The target is recombination endonuclease VII from Streptomyces, possibly a single domain of it.

Target sequence: MVQLGAIQCLHCRQCKPLSEFSKLNVSGDPRPYCKPCNAERVRLRHYNVTREFVEQLLLIQEGKCAICGDPAPAEVTMHIDHDHACCPVGRSCGACVRGLLCNRCNYHGLGWYEALPPQLRTFGLLNSYLSLPPARRLRMEVTPPAAA

Starting binder sequence: MSKNVKKVIEKGLETKSELLFQLAARLIELVDTGKMTEKQADKHGEAILHVADSAMVLGFLLSLLDAILGSPKAPEFVKAAEKVFDEFMHHHHR

Here is the predicted structure of the unmutated complex.
């Protein structure tokens, strides 16, 4: 059945009004993504991770910030954290992704903590996260270390 | 005692936050021992109020104040800790 003024999102396959779609790319891509699916696609590409990997992080973190344990508000997407020493430009190679964080832990905690002299890095909650972040745990479970 | 340190105490009473009481006590002690001026304590009190909604950030700031109190001579550590407080006042989007 054809619905006038609506098109099907290429990712979620739902028919939505044209108002829920971004402008087509410069090349006029005929396969549009609705705004939420496009935002997810851009985010995943920025951090070089799959949707499945982020979903697995969320499961292992029980829907909570990996540092403070506070649940994300229903309308707020948690930040994907990565090791800026590995990828300093603000995008990630994927391998240096560590976990999902709330706004406070990302910007007011970890964002300043790693630049401190080691003698000031004495806060156990942040140290525990950095020593074994969820992404490392998840990668160890999927690809266990070789017996050697 | 500075205006913003008093506000930190008042916020601690309002929210029943032990972390806010501990932060205020550390600022008072730093001033009383000469490791911080009243003006510096007032500025840091304002920064604490900006992030009072987060127990994680308050705990982080407390660890910094404890490091300053426990350091007999480390100006670079004091400067690094003060930089964190200053950034919380001026940059909320890192």
């Amino acid at each position: 059945m054809v619905q006038l003024g609506a098109i099907q999102c290429l990712h979620c396959r739902q028919c939505k009004p044209l108002s829920e779609f971004s402008k087509l790319n410069v090349s006029g891509d005929p396969r549009p993504y609705c705004k939420p699916c496009n935002a997810e696609r851009v985010r995943l590409r920025h951090y070089n991770v799959t949707r499945e990997f982020v979903e697995q992080l969320l499961l292992i973190q029980e829907g909570k910030c990996a540092i403070c344990g506070d649940p994300a508000p229903a309308e707020v997407t948690m930040h994907i954290d990565h090791d800026h020493a590995c990828c300093p430009v603000g995008r990630s190679c994927g391998a240096c992704v560590r976990g999902l964080l709330c706004n406070r832990c990302n910007y007011h905690g970890l964002g300043w903590y790693e630049a401190l002299p080691p003698q000031l890095r004495t806060f156990g909650l942040l140290n525990s996260y950095l020593s074994l972040p969820p992404a490392r745990r998840l990668r160890m479970e999927v690809t266990p270390p070789a017996a050697a | 005692m500075s205006k913003n340190v008093k506000k930190v105490i008042e916020k601690g009473l309002e929210t029943k936050s032990e972390l806010l009481f501990q932060l205020a006590a550390r600022l008072i002690e730093l001033v009383d021992t000469g490791k911080m001026t009243e003006k510096q304590a007032d500025k840091h009190g304002e920064a604490i109020l900006h992030v009072a909604d987060s127990a994680m950030v308050l705990g982080f700031l407390l660890s910094l104040l404890d490091a300053i109190l426990g350091s007999p001579k480390a100006p670079e550590f004091v400067k690094a800790a003060e930089k964190v407080f200053d950034e919380f006042m001026h940059h909320h989007h890192r």

All structures and binding outcomes described here are computed predictions, not measurements.

## Variant 1: p.Phe77Asp

The mutation p.Phe77Asp replaces an aromatic residue in binder helix 5 that packs against the target's Pro117, Gln119 and Leu120. It is predicted to be severely damaging and is dropped. No reliable pose emerges, but a short, charged side chain is probably a poor partner for the nonpolar surfaces of proline and leucine.

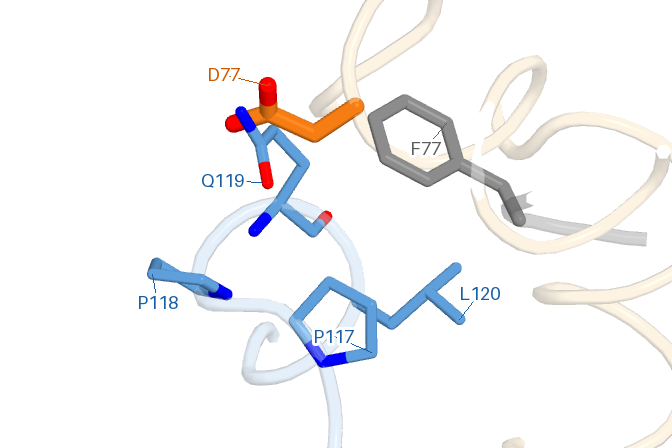
p.Phe77Asp overlaid on the earlier pose near target Pro117, Pro118, Gln119 and Leu120, with the old side chain gray, the new one orange and target residues blue. These views use one predicted model apiece and draw its polar contacts as dashes; the text follows the consensus of the predictions, so the two can differ.

## Variant 2: p.Phe77Leu

In p.Phe77Leu, the same ring against target Pro117, Gln119 and Leu120 gives way to a branched aliphatic side chain. This variant scores above the start and becomes the best design so far. Leucine keeps those contacts, suggesting that the patch needs a hydrophobic partner but not an aromatic one.

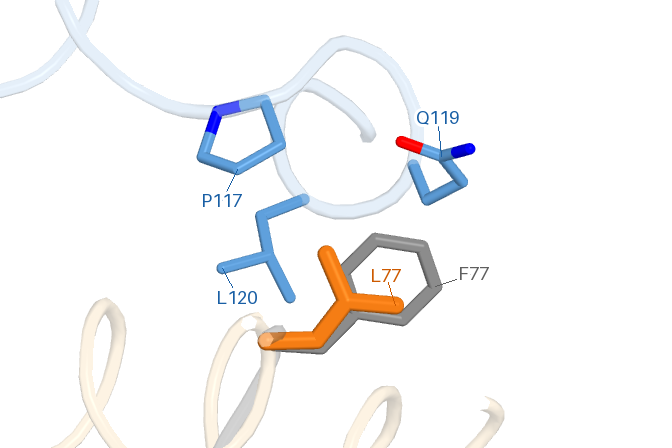
p.Phe77Leu beside target Pro117, Gln119 and Leu120.

## Variant 3: p.Glu87Gln

Glu87, in binder helix 5, rests against target Trp112, and p.Glu87Gln removes its charge. The mutation is predicted to be tolerated, with no real gain, and is not kept. Glutamine still touches Trp112, so the charge seems dispensable. Elsewhere, binder Val57, Leu77 and Phe88 lose contact with target His108, Pro117 and Trp112, respectively, at no evident cost.

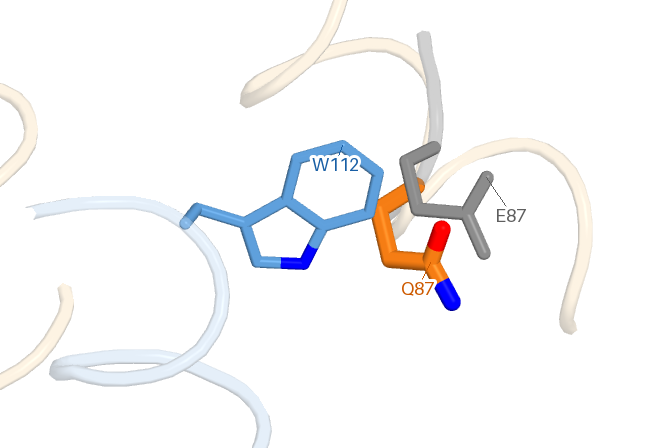
p.Glu87Gln beside target Trp112.

## Variant 4: p.Phe88Tyr

The mutation p.Phe88Tyr adds a hydroxyl to a helix 5 ring that packs on target His108 and Trp112. The predicted effect is neutral, and phenylalanine stays. Tyrosine still packs on His108 and hydrogen-bonds to its backbone, but loses Trp112. The gain and the loss may cancel.

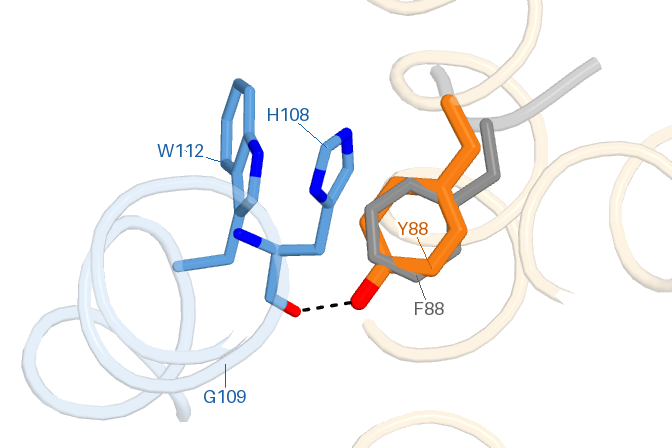
p.Phe88Tyr with target His108, Gly109 and Trp112.

## Variant 5: p.Ala67Gln

Ala67, in binder helix 4, only grazes target Gln119 and Leu120. Lengthening it with p.Ala67Gln is expected to reduce affinity sharply, and the variant is discarded. The complex cannot be modelled with confidence. Alanine's light contact may reflect a narrow gap that cannot hold a long polar side chain.

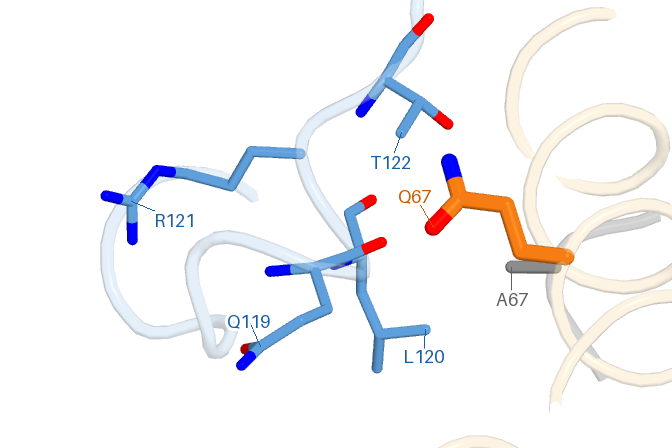
p.Ala67Gln overlaid on the earlier pose near target Gln119, Leu120, Arg121 and Thr122.

## Variant 6: p.Glu87Ser

With p.Glu87Ser, the binder glutamate lying against target Trp112 becomes short and uncharged. The variant scores about level with the best design so far and is not adopted. Serine still reaches Trp112, although binder Phe88 no longer does. Together with the glutamine result, this suggests that neither length nor charge matters much here.

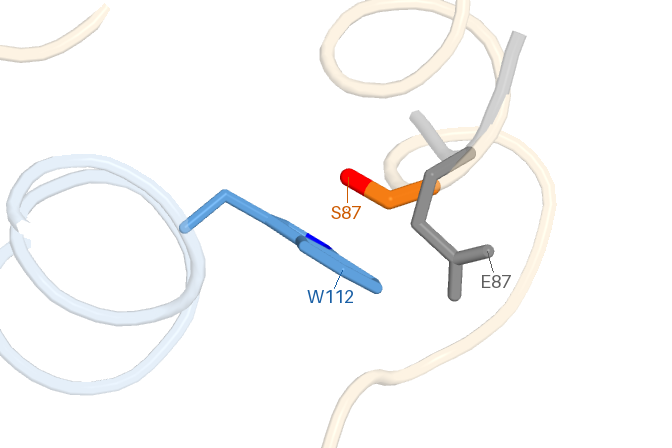
p.Glu87Ser beside target Trp112.

## Variant 7: p.Val57Met

Val57, in binder helix 4, packs on target Arg104 and His108, and p.Val57Met makes it longer and more flexible. The predicted effect is negative, so valine stays.

Methionine keeps the same partners while the surroundings adjust. Binder Met56 trades target Gly109 for Leu126, binder Ala67 packs on target Leu120, and target Trp112 gains a hydrogen bond from the interface with binder Glu87 while losing binder Phe88. These mixed changes give no clear explanation, though compact valine may simply fit better.

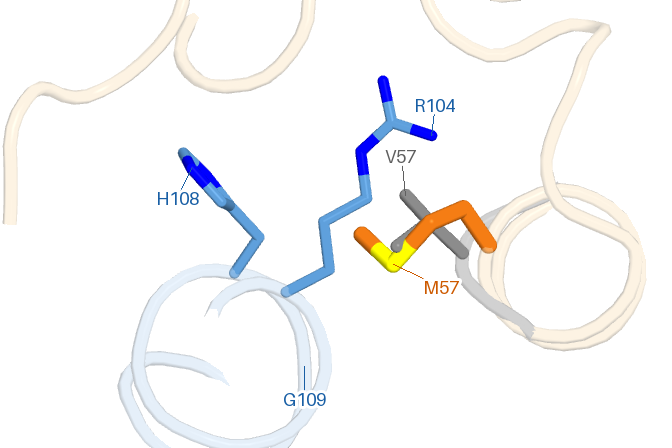
p.Val57Met with target Arg104, His108 and Gly109.

## Variant 8: p.Phe60Trp

The mutation p.Phe60Trp enlarges a helix 4 ring nestled among target Gly109, Tyr113, Leu116, Phe123 and Leu126. It scores below the best design so far and is set aside. Tryptophan keeps these contacts and adds target His108, while binder Arg94 gains target Tyr107 and binder Met56 loses Gly109. The larger ring probably crowds a pocket that phenylalanine already fills, so extra contacts need not mean a better fit.

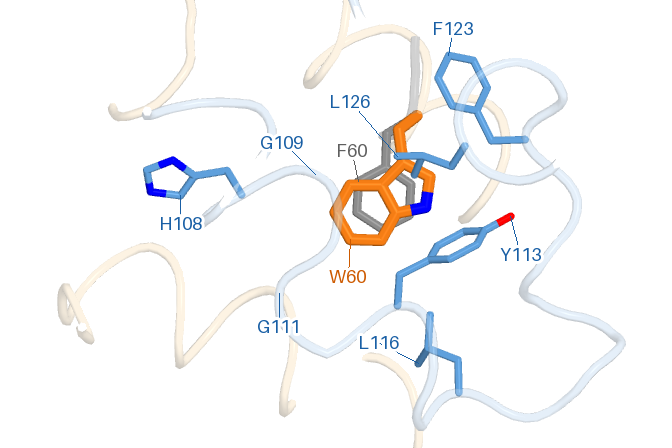
p.Phe60Trp among target His108, Gly109, Gly111, Tyr113, Leu116, Phe123 and Leu126.

## Variant 9: p.Leu77Ala

Binder Leu77 covers target Pro117, Gln119 and Leu120, and p.Leu77Ala trims it to a methyl group. This is predicted to be damaging, and leucine is retained. Alanine reaches only Leu120. Being nonpolar is apparently not enough: the side chain must also be large enough to cover the patch.

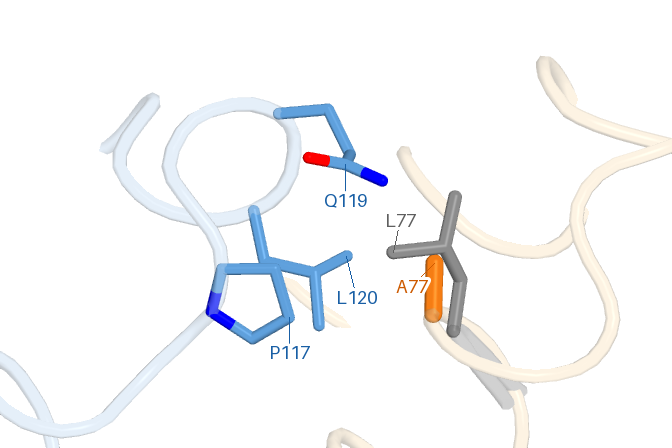
p.Leu77Ala beside target Pro117, Gln119 and Leu120.

## Variant 10: p.Asp53Ser

Asp53, in the binder loop between helices 3 and 4, forms a salt bridge with target Arg104. Replacing it through p.Asp53Ser is expected to reduce affinity, so aspartate stays. Serine makes only faint contact with the arginine, and the lost charge pairing is the likely cause.

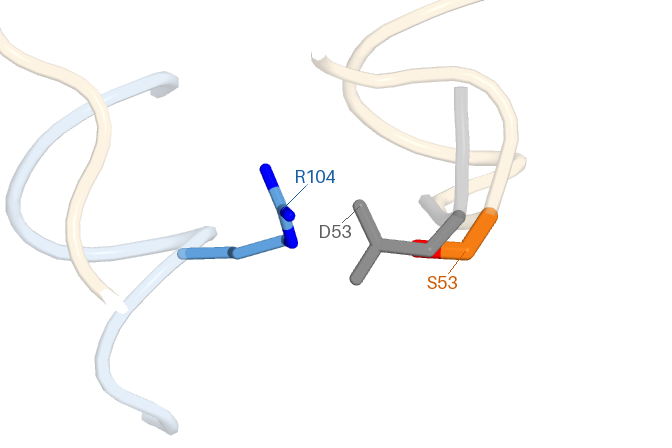
p.Asp53Ser beside target Arg104.

## Variant 11: p.Ala67Glu

The mutation p.Ala67Glu puts an acidic side chain where binder Ala67 lightly brushes target Gln119 and Leu120. The predicted effect is strongly negative, and the variant is dropped. Again there is no trustworthy pose. Since neutral glutamine fares similarly, bulk or polarity is a likelier problem than charge alone.

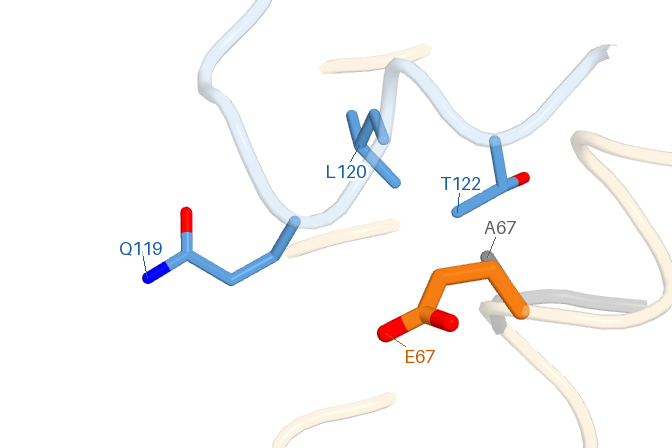
p.Ala67Glu overlaid on the earlier pose near target Gln119, Leu120 and Thr122.

## Variant 12: p.Leu77Glu

In p.Leu77Glu, the binder leucine against target Pro117, Gln119 and Leu120 becomes acidic. The variant scores far below the best design so far and is discarded. Glutamate touches only Gln119, and new packing of binder Met56 on target Leu126 and binder His92 on target His108 does not compensate. Both acids fare badly here, probably because a carboxylate is costly to bury against a nonpolar patch.

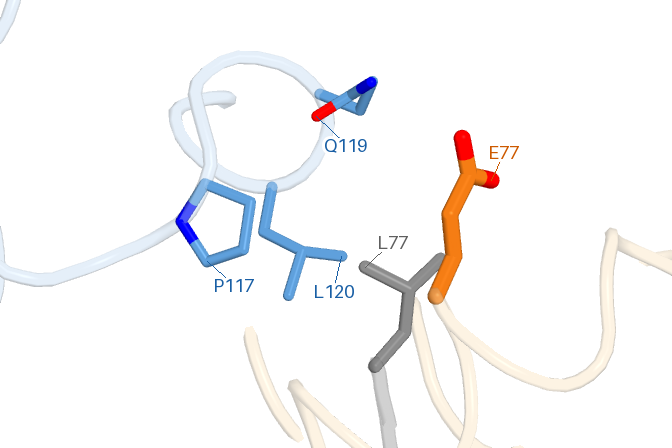
p.Leu77Glu beside target Pro117, Gln119 and Leu120.

## Variant 13: p.Gly59Val

Gly59, in binder helix 4, just skims target Phe123, and p.Gly59Val gives it a branched side chain. This is predicted to be highly damaging, so glycine stays. With no dependable pose, the reason is uncertain, but glycine may leave the room that Phe123 needs to lie against the helix.

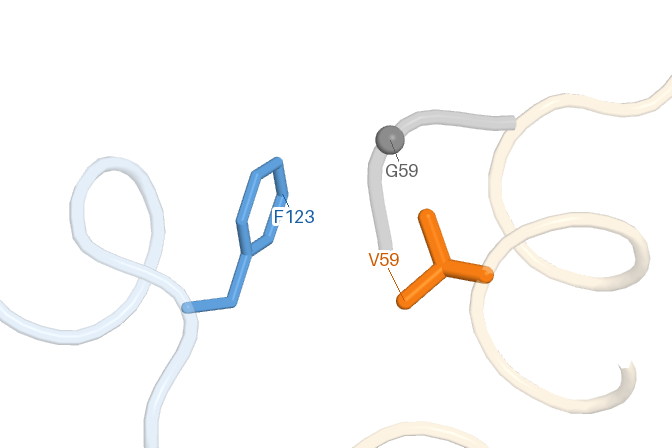
p.Gly59Val overlaid on the earlier pose near target Phe123.

## Variant 14: p.Ala81Arg

The mutation p.Ala81Arg places a long, positively charged side chain in binder helix 5, where alanine has only slight contact with target Leu120. It is expected to reduce affinity greatly and is not kept. The prediction settles on no convincing arrangement. Arginine is plausibly too large and too polar for the space beside the leucine.

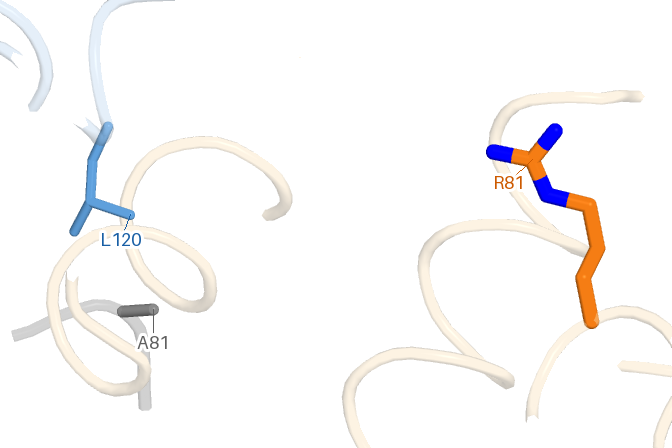
p.Ala81Arg overlaid on the earlier pose near target Leu120.

## Variant 15: p.Phe88Gln

Binder Phe88 packs on target His108 and Trp112, and p.Phe88Gln exchanges its ring for a flexible amide. The mutation is predicted to be advantageous and joins Leu77 in the best design so far.

The backbone of Gln88 hydrogen-bonds to Trp112. Binder Ala47 now packs on that tryptophan, and binder His50 packs on and hydrogen-bonds to His108. Meanwhile, binder Met56, Leu77 and Glu87 lose target Gly109, Pro117 and Trp112, respectively. Because the new bond at position 88 uses the backbone, the benefit may come mainly from removing the ring and letting Trp112 settle against the binder. Tyrosine, which keeps a ring, brings no such gain.

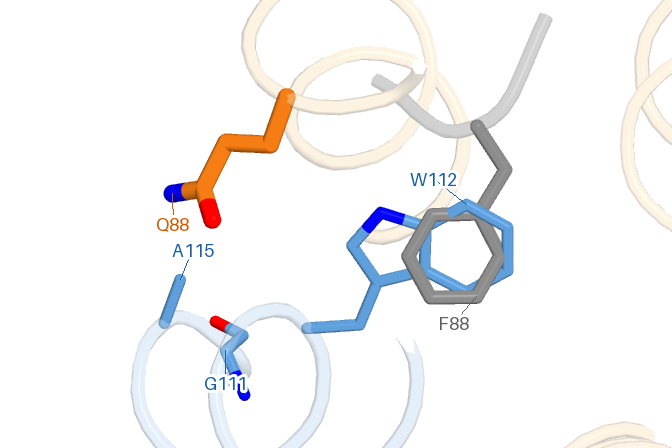
p.Phe88Gln with target Gly111, Trp112 and Ala115, the old binder overlaid on the new pose.

## Variant 16: p.Met56Thr

Met56, in binder helix 4, reaches target Ile67, Cys68, Cys105, Phe123 and Leu126. The mutation p.Met56Thr makes it shorter and more polar. The predicted effect is strongly negative, and methionine is retained.

Threonine loses Ile67 and Leu126, probably leaving a hydrophobic pocket underfilled. Binder Ala47 also loses target Trp112, and binder His50 loses its hydrogen bonds to target Arg104 and His108. New hydrogen bonds from the binder's Ser63 backbone to target Thr122 and from Gln88 to His108, with renewed packing of binder Glu87 on Trp112, do not offset this.

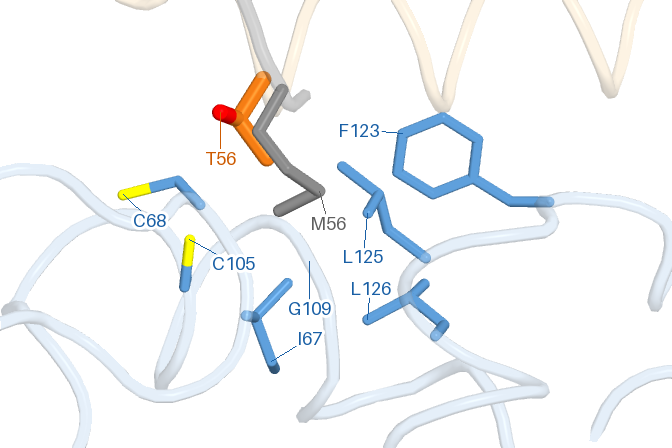
p.Met56Thr among target Ile67, Cys68, Cys105, Gly109, Phe123, Leu125 and Leu126.

## Variant 17: p.His92Asn

His92, in the binder's C-terminal tail, hydrogen-bonds through its backbone to target Tyr107. The substitution p.His92Asn is predicted to be tolerated without improvement and is not carried forward. Asparagine keeps the bond, as is reasonable for an interaction that does not use the side chain.

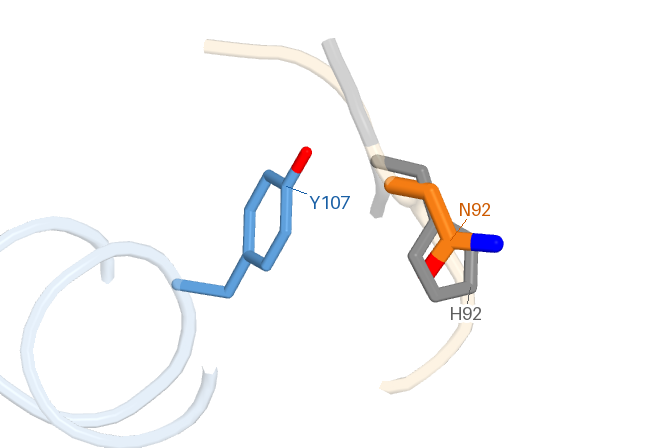
p.His92Asn beside target Tyr107.

## Variant 18: p.Ser63Thr

Ser63, in binder helix 4, hydrogen-bonds to target Thr122 and packs on target Phe123, and p.Ser63Thr adds a methyl group to it. The variant scores far below the best design so far and is dropped.

Threonine packs on both residues but loses the hydrogen bond, and the pose shifts. Target Trp112 exchanges binder Ala47 for Lys83 and Glu87, while target His108 loses binder His50 and hydrogen-bonds to Gln88 instead. The site seems so tight that an extra methyl displaces the binder.

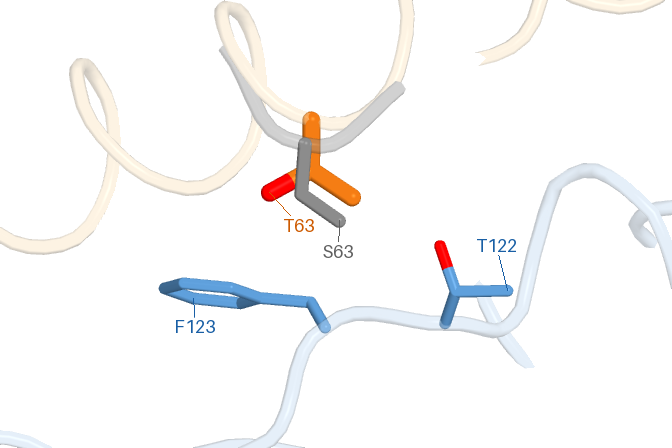
p.Ser63Thr beside target Thr122 and Phe123.

## The resulting design

The best design overall is p.Phe77Leu + p.Phe88Gln. It scores far above the start, and its interface is predicted with confidence.

Final binder sequence: MSKNVKKVIEKGLETKSELLFQLAARLIELVDTGKMTEKQADKHGEAILHVADSAMVLGFLLSLLDAILGSPKAPELVKAAEKVFDEQMHHHHR

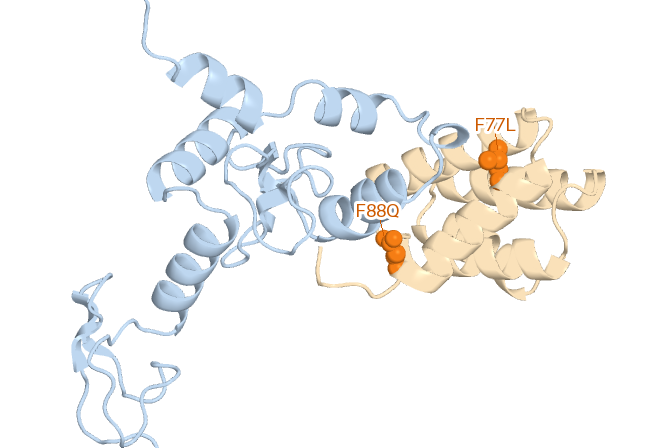
The whole final complex, with the target pale blue, the binder pale orange and side chains that differ from the start as orange spheres.

## What this target wants

The predictions favor a closely fitted hydrophobic core on binder helix 4. Long, nonpolar Met56 reaches target Ile67 and Leu126, and Phe60 sits among target Tyr113, Leu116 and Phe123. Compact Val57 lies against target Arg104, His108 and Trp112. Threonine at 56, methionine at 57 and tryptophan at 60 are all disfavored.

On binder helix 5, position 77 is predicted to need a sizeable hydrophobic side chain beside target Leu120, with leucine the best of those tried. At 88, glutamine is preferred to an aromatic ring, in a model where target Trp112 packs against binder Ala47, Val51, Leu61, Val84 and Phe85, among others.

The favored polar contacts are binder Asp53 paired with target Arg104 and binder Ser63 bonded to target Thr122. Binder His50 and Arg94 also make polar contacts in the final model, the latter including salt bridges to target Asp81 and Glu114, but neither is tested by mutation. Binder positions 87 and 92 accept the polar replacements tried.

Above all, the predictions argue against acids at binder position 77 and against enlarging Gly59, Ser63, Ala67 or Ala81. These small residues face the target's stretch from Gln119 to Phe123, where there appears to be little room to spare.